Engineer: The target is a Roadblock/LAMTOR2 domain-containing protein from Nitrososphaerota: MSRQHSPLDVCNQILEMDDSIRFVGRIKDKKVVAFARNTSKTPLLDSELGNMAHYWASIKAGVEEMFDGPLGKTNWMITAKEYVKLVTLFLDDGLLIFSLEVEADHDSIIKQIQNLNLSL
The starting antibody Fv is: VH: QVQLVQSGAEVKKPGASVKVSCKASGYTYTNDFINWMRQAPGQGLEWMGWISPNEGDTKYADKFQGRVTFTLDTSISTAYMELSRLRSDDTAVYYCAREVGFLSYFEYWGQGTLVTVSS VL: DVVMTQSPLSLPVTLGQPASISCRSSQSLLIGEDTYLLHWYLQKPGQSPQLLIYKGSNRASGVPDRFSGSGSGTDFTLKISRVEAEDVGVYYCMQSLHMPDTFGQGTKLEIK

Folding the sequences together gives this model.
Amino acid sequence: MSRQHSPLDVCNQILEMDDSIRFVGRIKDKKVVAFARNTSKTPLLDSELGNMAHYWASIKAGVEEMFDGPLGKTNWMITAKEYVKLVTLFLDDGLLIFSLEVEADHDSIIKQIQNLNLSL
Amino acid sequence: QVQLVQSGAEVKKPGASVKVSCKASGYTYTNDFINWMRQAPGQGLEWMGWISPNEGDTKYADKFQGRVTFTLDTSISTAYMELSRLRSDDTAVYYCAREVGFLSYFEYWGQGTLVTVSS
Amino acid sequence: DVVMTQSPLSLPVTLGQPASISCRSSQSLLIGEDTYLLHWYLQKPGQSPQLLIYKGSNRASGVPDRFSGSGSGTDFTLKISRVEAEDVGVYYCMQSLHMPDTFGQGTKLEIK
């Protein structure tokens, strides 16, 4: 009997990979379909601002597509804020968004996540 | 105050098309998705799809794919739903609604537009 | 498509008495933590639907506190602690996690 990983299961798996990951969200069709958060850390955004951040990440991702012809497909984007790093990872059918502590090794974390074969 | 005002009732023959408008007022800017639902007489609600205000992306429920088109004119804050090749079972009240929180739930609904399809 | 099943479909209630409406989904509506994409609407006679409860248990603006939503996973409940005449209408649950969005069949609440 095959077991499929739900978007929520994937978010939880990623969250557990590294203590520096504060939040993981999965987006399909511009909508959040799963999220997981490190409950040992105080949220930086309330739920309304969090929803807006996910939406605007989707818009930014869409804008990047205009450069895909000459520059190739976008693999990921990172926004370094004073208190957090926000990573958007591009998947075939949507986005994976996660936030990291500012001192986190985002290159290593992104590589580990990409190696998970995120078939959702 | 936010209001969604829809165009008036329509009577159509089978095979025709109908275009329902939904004008938003009471705010100066919105990034909210507009969703469309319908309700056949004496029946429940049925979701038809949404249109995104940015770039005009659309998503249609499979049963309407190929017959329905959503458009948006942001300059007049008006969304449109056009349903083609009408059948008698398309007789319904059609609603537009403004999505809240980007999670596809709707606090603001239009008043509804009755579309009657009869020969 | 996710099937939303409401019970009961007809609900006669005496004024001032409590009322309870059940909604079951064919798939889990959890998106994370205790957040469920299950919403409740009331359609009063001759009116458009109005949002009562969003994300399982949050009351929409202007909704009296006699309305409450609860539940988890696939099983959800809308409760009215004391039914008033203005509560007459058809109540719908809706899920918005699994495309396409789907509604329950409706529960018609009437004063007996």

Analyst: All structures and binding outcomes here are computed, not measured.

Engineer: Numbering each chain sequentially, with H: for heavy, L: for light and no prefix for the target, what does H:p.Phe33Tyr do in CDR-H1?

Analyst: It is predicted to diminish binding. H:Phe33 rests against Lys30, Lys31 and Tyr55, whereas tyrosine keeps only the lysines. The added hydroxyl may fit poorly beside Tyr55.

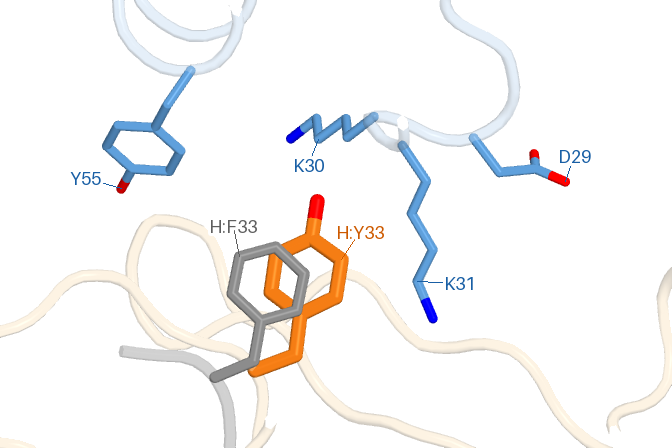
H:p.Phe33Tyr is shown with the old side chain gray, the new one orange, and target residues Asp29, Lys30, Lys31 and Tyr55 blue. Only one of the repeated predictions is pictured each time, with dashes for its possible hydrogen bonds; the discussion ignores those that don't recur across predictions.

Engineer: What about H:p.Lys59Glu in CDR-H2?

Analyst: This is predicted to diminish binding sharply. H:Lys59 forms a salt bridge with Asp29, and the variant has no reliable bound arrangement. Placing one acid opposite another probably turns attraction into repulsion.

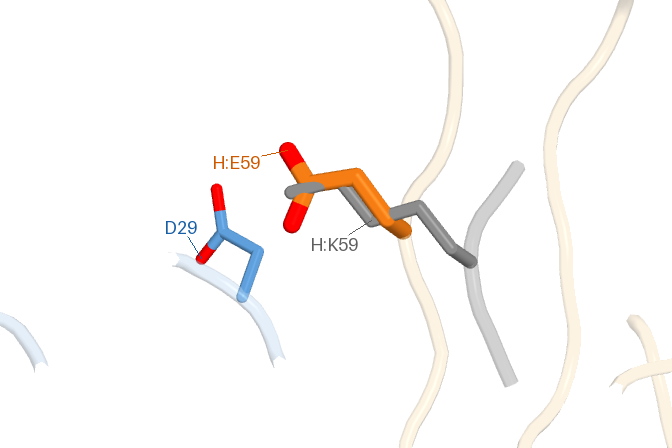
H:p.Lys59Glu is shown with Asp29.

Engineer: And H:p.Leu103Lys in CDR-H3?

Analyst: Predicted binding diminishes greatly. The leucine only grazes Val32 and Asn51, yet with lysine the antibody cannot be placed confidently. Such light contacts do not explain the loss, though a positive charge may be costly near the target's lysines.

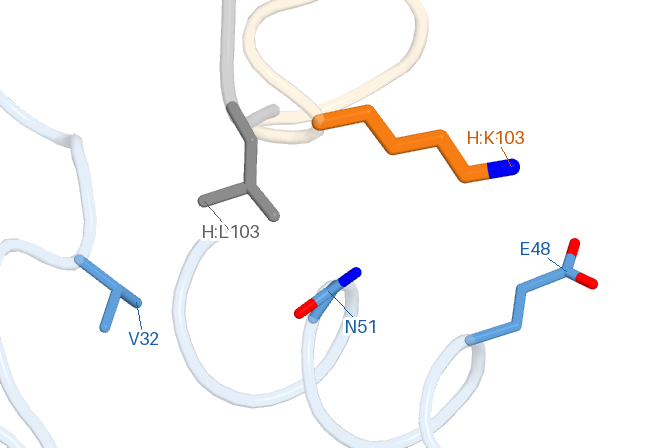
H:p.Leu103Lys is overlaid on the earlier pose, with Val32, Glu48 and Asn51.

Engineer: How does H:p.Glu55Asp fare in CDR-H2?

Analyst: It is predicted to boost binding and is carried forward. The glutamate has no stable partner, while aspartate forms a salt bridge with Lys30 and touches Ile59. The shorter side chain seems to position the same charge better.

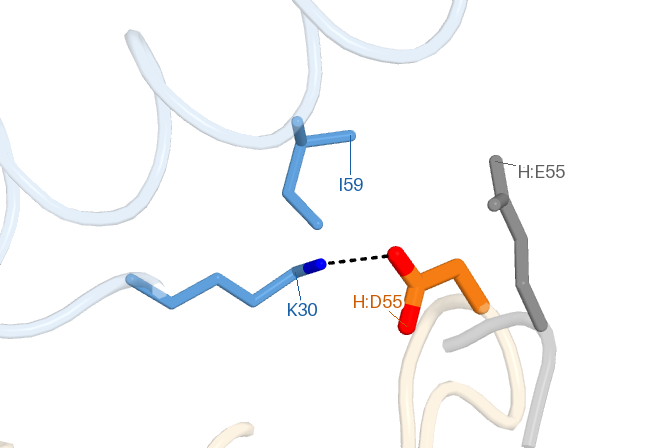
H:p.Glu55Asp appears with Lys30 and Ile59.

Engineer: On that background, what does L:p.Gly32His do in CDR-L1?

Analyst: The mutation is predicted to diminish binding. Glycine merely brushes Leu8 and Phe35; histidine lies against Phe35 and hydrogen-bonds to its backbone. However, L:Glu33 and L:Thr35 lose Phe35, and the salt bridge from L:Glu33 to Arg37 disappears. The neighbours' losses apparently outweigh the gain.

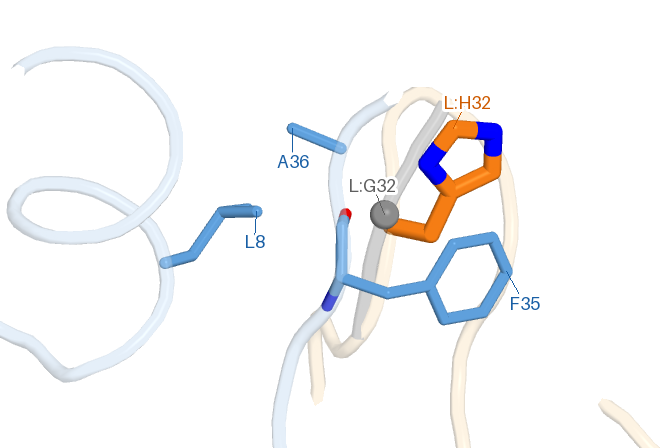
L:p.Gly32His appears with Leu8, Phe35 and Ala36.

Engineer: What comes of H:p.Phe102Met in CDR-H3?

Analyst: Binding is predicted to diminish. Phenylalanine sits against Asn51, Met52 and Tyr55. Methionine keeps Tyr55 but shifts to Ile27, Lys30, Lys31 and His54, while H:Lys59 loses its packing against Asp29. That rearrangement may be the cost.

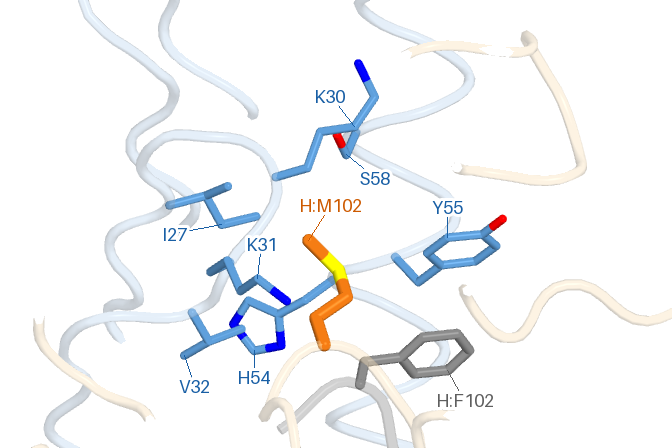
H:p.Phe102Met is shown with target residues including Ile27, Lys30, Lys31, His54 and Tyr55.

Engineer: How about H:p.Gly101Arg + L:p.Glu33Leu, in CDR-H3 and CDR-L1?

Analyst: Together they are predicted to diminish binding severely. The glycine's backbone hydrogen bond to Asn51 goes, and arginine finds no lasting partner. Leucine touches Arg37 but gives up the salt bridge and Phe35. H:Phe33 and H:Asn54 also lose Tyr55, and H:Phe102 loses Asn51. Neither mutation can be blamed alone.

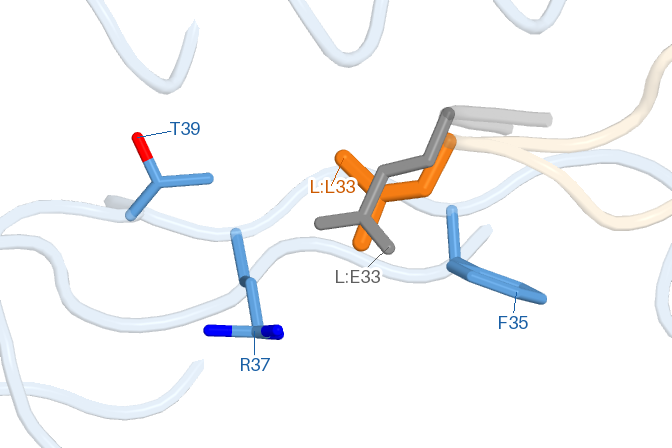
L:p.Glu33Leu is shown with Phe35, Arg37 and Thr39.

Engineer: And H:p.Ser52Asp in CDR-H2?

Analyst: It is predicted to boost binding, and joins H:Asp55 in the best design so far. Aspartate retains serine's hydrogen bond to Tyr55, packs against that residue and adds a salt bridge to Lys30. H:Asp57 also settles against Lys30, although H:Asn54 loses its packing with Tyr55. This lysine seems to welcome several acidic partners.

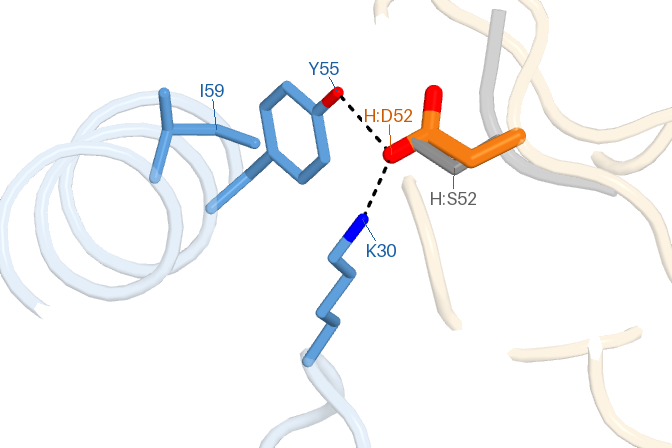
H:p.Ser52Asp appears with Lys30, Tyr55 and Ile59.

Engineer: What does H:p.Lys59Arg + L:p.Leu30Ile do, in CDR-H2 and CDR-L1?

Analyst: Predicted binding is essentially unchanged, so neither is kept. Arginine preserves the salt bridge to Asp29, and isoleucine still meets Leu8, as suits conservative swaps. A new contact between L:Met99 and Asp29 brings no evident benefit.

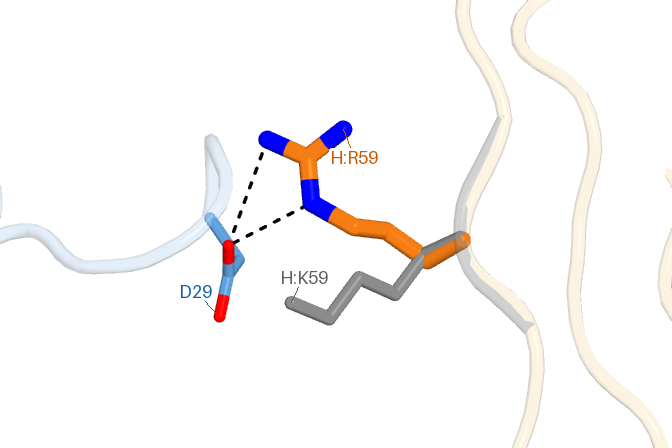
H:p.Lys59Arg appears with Asp29.

Engineer: And H:p.Asn54Tyr + L:p.Ile31Leu in the same loops?

Analyst: The pair is predicted to boost binding, and both are carried forward. Where asparagine skims Tyr55, Trp56 and Ile59, tyrosine lies against Trp56 and Ile59 on the target's helix. Leucine adds Val32 while keeping Val33, Phe35 and the backbone hydrogen bond with Phe35, though L:Thr35 loses that residue. Better hydrophobic coverage is a plausible cause, but this round cannot divide the credit.

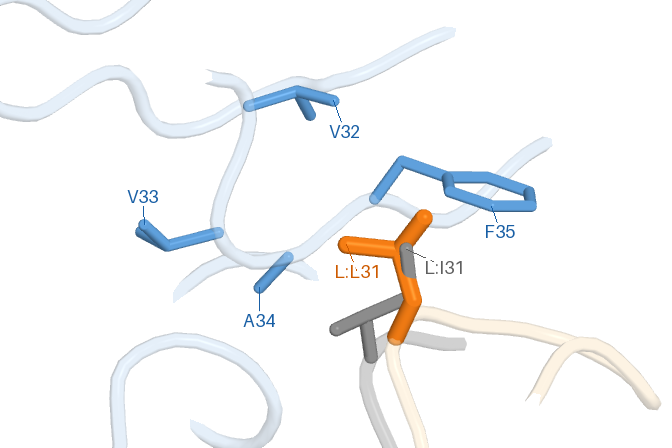
L:p.Ile31Leu is shown with Val32, Val33, Ala34 and Phe35.

Engineer: How does H:p.Phe102Trp + L:p.Leu31Phe compare, in CDR-H3 and CDR-L1?

Analyst: It is predicted to diminish binding. Both larger residues keep their packing partners, and H:Ser104 gains a hydrogen bond to Lys31. But L:Phe31 lacks the backbone hydrogen bond with Phe35, and L:Glu33 slips off Phe35 too. Extra bulk may disturb the fit along this strand, though either mutation could contribute.

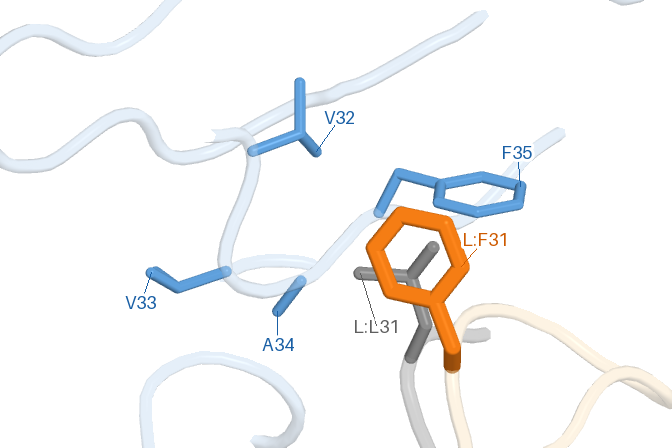
L:p.Leu31Phe is shown with Val32, Val33, Ala34 and Phe35.

Engineer: What about H:p.Gly101Asn in CDR-H3?

Analyst: Binding is predicted to hold steady, and glycine stays. In the best design so far it only brushes Asn51. Asparagine reaches both Glu48 and Asn51, but these contacts seem to add little.

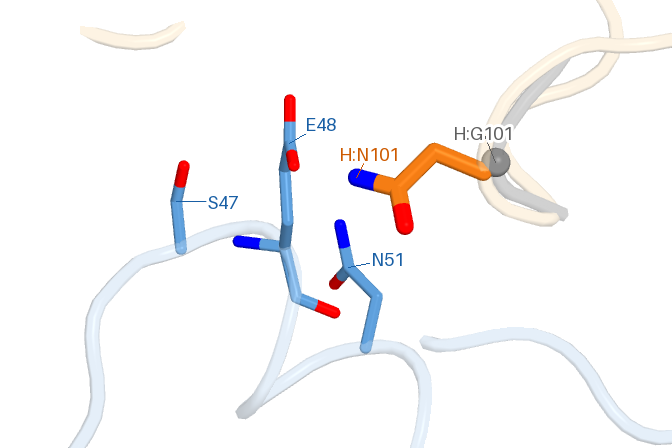
H:p.Gly101Asn appears with Ser47, Glu48 and Asn51.

Engineer: And H:p.Trp50Asn + H:p.Asp57Gln in CDR-H2?

Analyst: They are predicted to diminish binding greatly. Beforehand, H:Trp50 covers Asp29 and Lys31, and H:Asp57 forms a salt bridge with Lys30; afterwards, no dependable pose emerges. Losing the broad ring, the charge or both could be responsible.

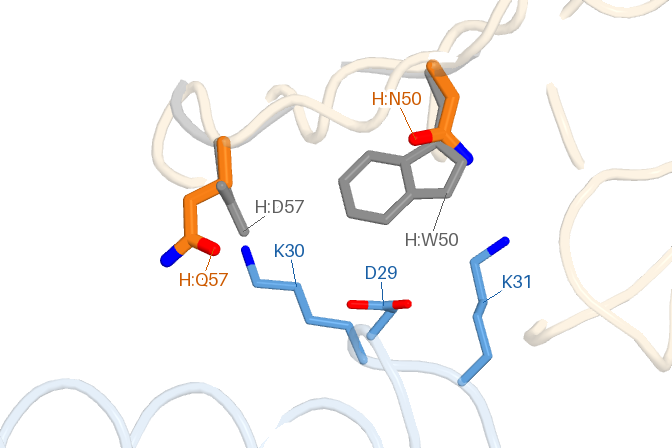
H:p.Trp50Asn + H:p.Asp57Gln is overlaid on the earlier pose, with Asp29, Lys30 and Lys31.

Engineer: What happens with H:p.Asp52Phe in that loop?

Analyst: Predicted binding diminishes. The ring touches Lys30, Tyr55 and Ile59, but cannot supply aspartate's salt bridge to Lys30 or hydrogen bond to Tyr55. H:Asp57 also loses its packing against Lys30. With serine and aspartate both hydrogen-bonding here, the position appears to suit polar pairing, especially with a negative charge.

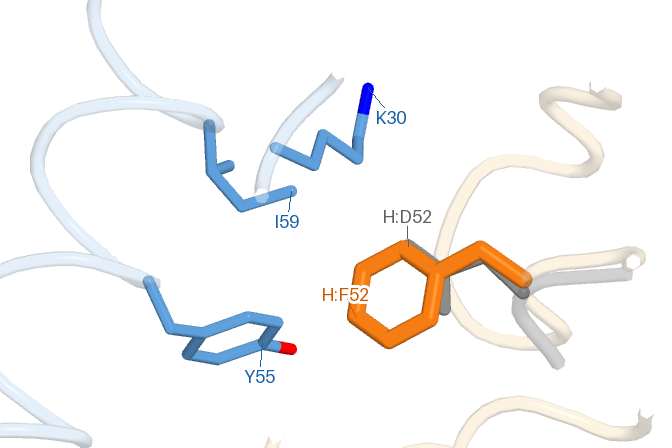
H:p.Asp52Phe appears with Lys30, Tyr55 and Ile59.

Engineer: How about H:p.Phe102Gln in CDR-H3?

Analyst: It leaves predicted binding about level and is not kept. Glutamine retains Tyr55 but drops Asn51 and Met52, while H:Ser104 gains a possibly compensating hydrogen bond to Lys31. The ring thus seems dispensable, suggesting that methionine's trouble lies in its shifted placement.

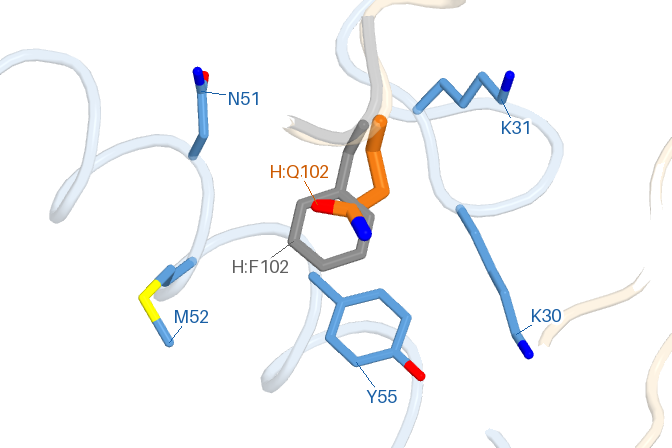
H:p.Phe102Gln is shown with Lys30, Lys31, Asn51, Met52 and Tyr55.

Engineer: What of H:p.Asp57Trp + L:p.Gly32Leu, in CDR-H2 and CDR-L1?

Analyst: This pair is predicted to diminish binding steeply. It removes an acid paired with Lys30 and enlarges a glycine lying near Leu8 and Phe35. The resulting pose is too uncertain to give new contacts. Lost charge and crowding are both plausible, and the round does not separate them.

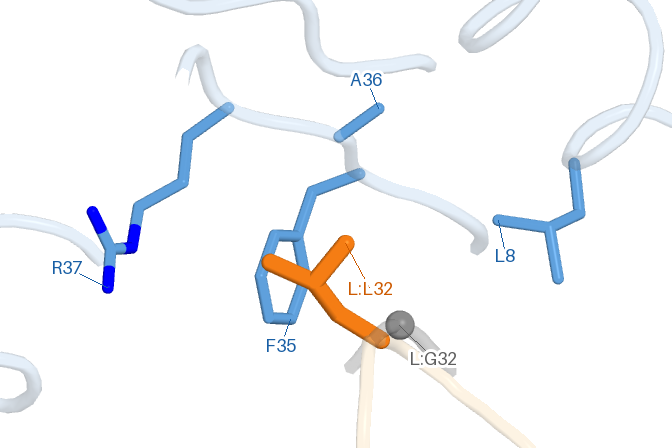
L:p.Gly32Leu is overlaid on the earlier pose, with Leu8, Phe35, Ala36 and Arg37.

Engineer: And H:p.Ser104Trp + L:p.Glu33Tyr, in CDR-H3 and CDR-L1?

Analyst: The combination is predicted to diminish binding. Tryptophan presses against Lys31, which serine hardly reaches. Lys31 gains a hydrogen bond with the L:Ser96 backbone and a salt bridge with L:Asp101, but loses H:Phe33, H:Trp50 and its salt bridge with H:Glu99. Tyrosine keeps Phe35 and adds Thr39, yet forfeits the Arg37 salt bridge. Either disruption could account for the result.

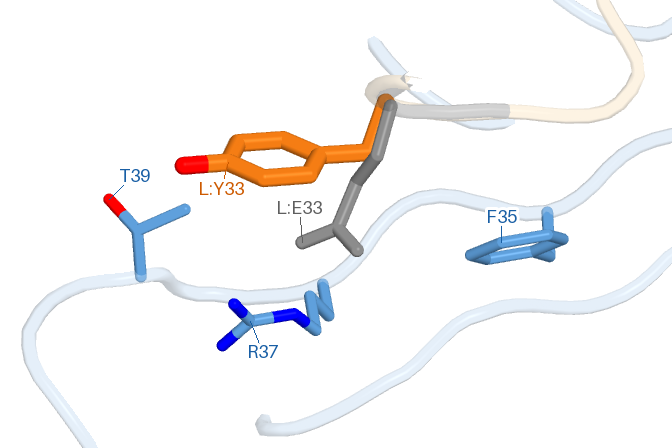
L:p.Glu33Tyr appears with Phe35, Arg37 and Thr39.

Engineer: Which design is best overall?

Analyst: H:p.Ser52Asp + H:p.Asn54Tyr + H:p.Glu55Asp + L:p.Ile31Leu is predicted to boost binding greatly over the start, with a confidently modelled interface. Its sequence is: VH: QVQLVQSGAEVKKPGASVKVSCKASGYTYTNDFINWMRQAPGQGLEWMGWIDPYDGDTKYADKFQGRVTFTLDTSISTAYMELSRLRSDDTAVYYCAREVGFLSYFEYWGQGTLVTVSS VL: DVVMTQSPLSLPVTLGQPASISCRSSQSLLLGEDTYLLHWYLQKPGQSPQLLIYKGSNRASGVPDRFSGSGSGTDFTLKISRVEAEDVGVYYCMQSLHMPDTFGQGTKLEIK

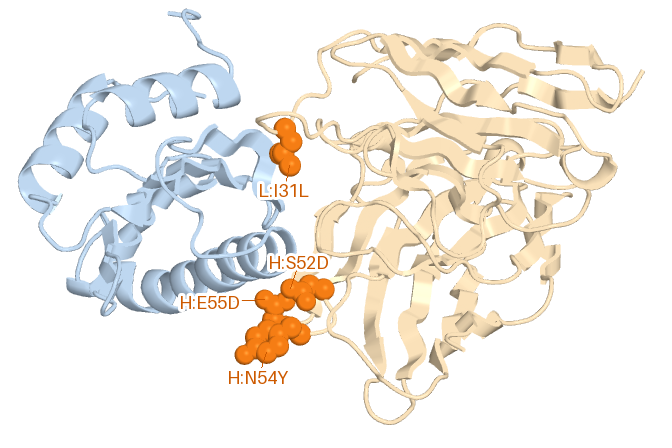
The whole final complex shows the target pale blue, the antibody pale orange and the changed side chains as orange spheres.

Engineer: What does this target want from a binder?

Analyst: The predictions favor matched charges: aspartates at H:52, H:55 and H:57 around Lys30, H:Glu99 opposite Lys31, lysine or arginine at H:59 for Asp29, and probably L:Glu33 for Arg37.

They also favor aromatic packing, with H:Phe33 against the lysines and Tyr55, H:Trp50 over Asp29 and Lys31, and H:Tyr54 against Trp56 and Ile59. H:102 accepts phenylalanine or glutamine beside Tyr55. Aliphatic residues suit the light chain: L:Leu30 meets Leu8, L:Leu97 meets Val33, and L:Leu31 follows the strand, its backbone bonded to Phe35. Support for H:Trp50, H:Tyr54, H:Asp57, L:Leu31 and L:Glu33 comes from paired mutations, so their individual worth is less certain.

The predictions argue against an acid at H:59, lysine at H:103, tyrosine at H:33, methionine at H:102 and added bulk at L:32. They also discourage gaining new packing at the expense of an existing salt bridge or backbone hydrogen bond.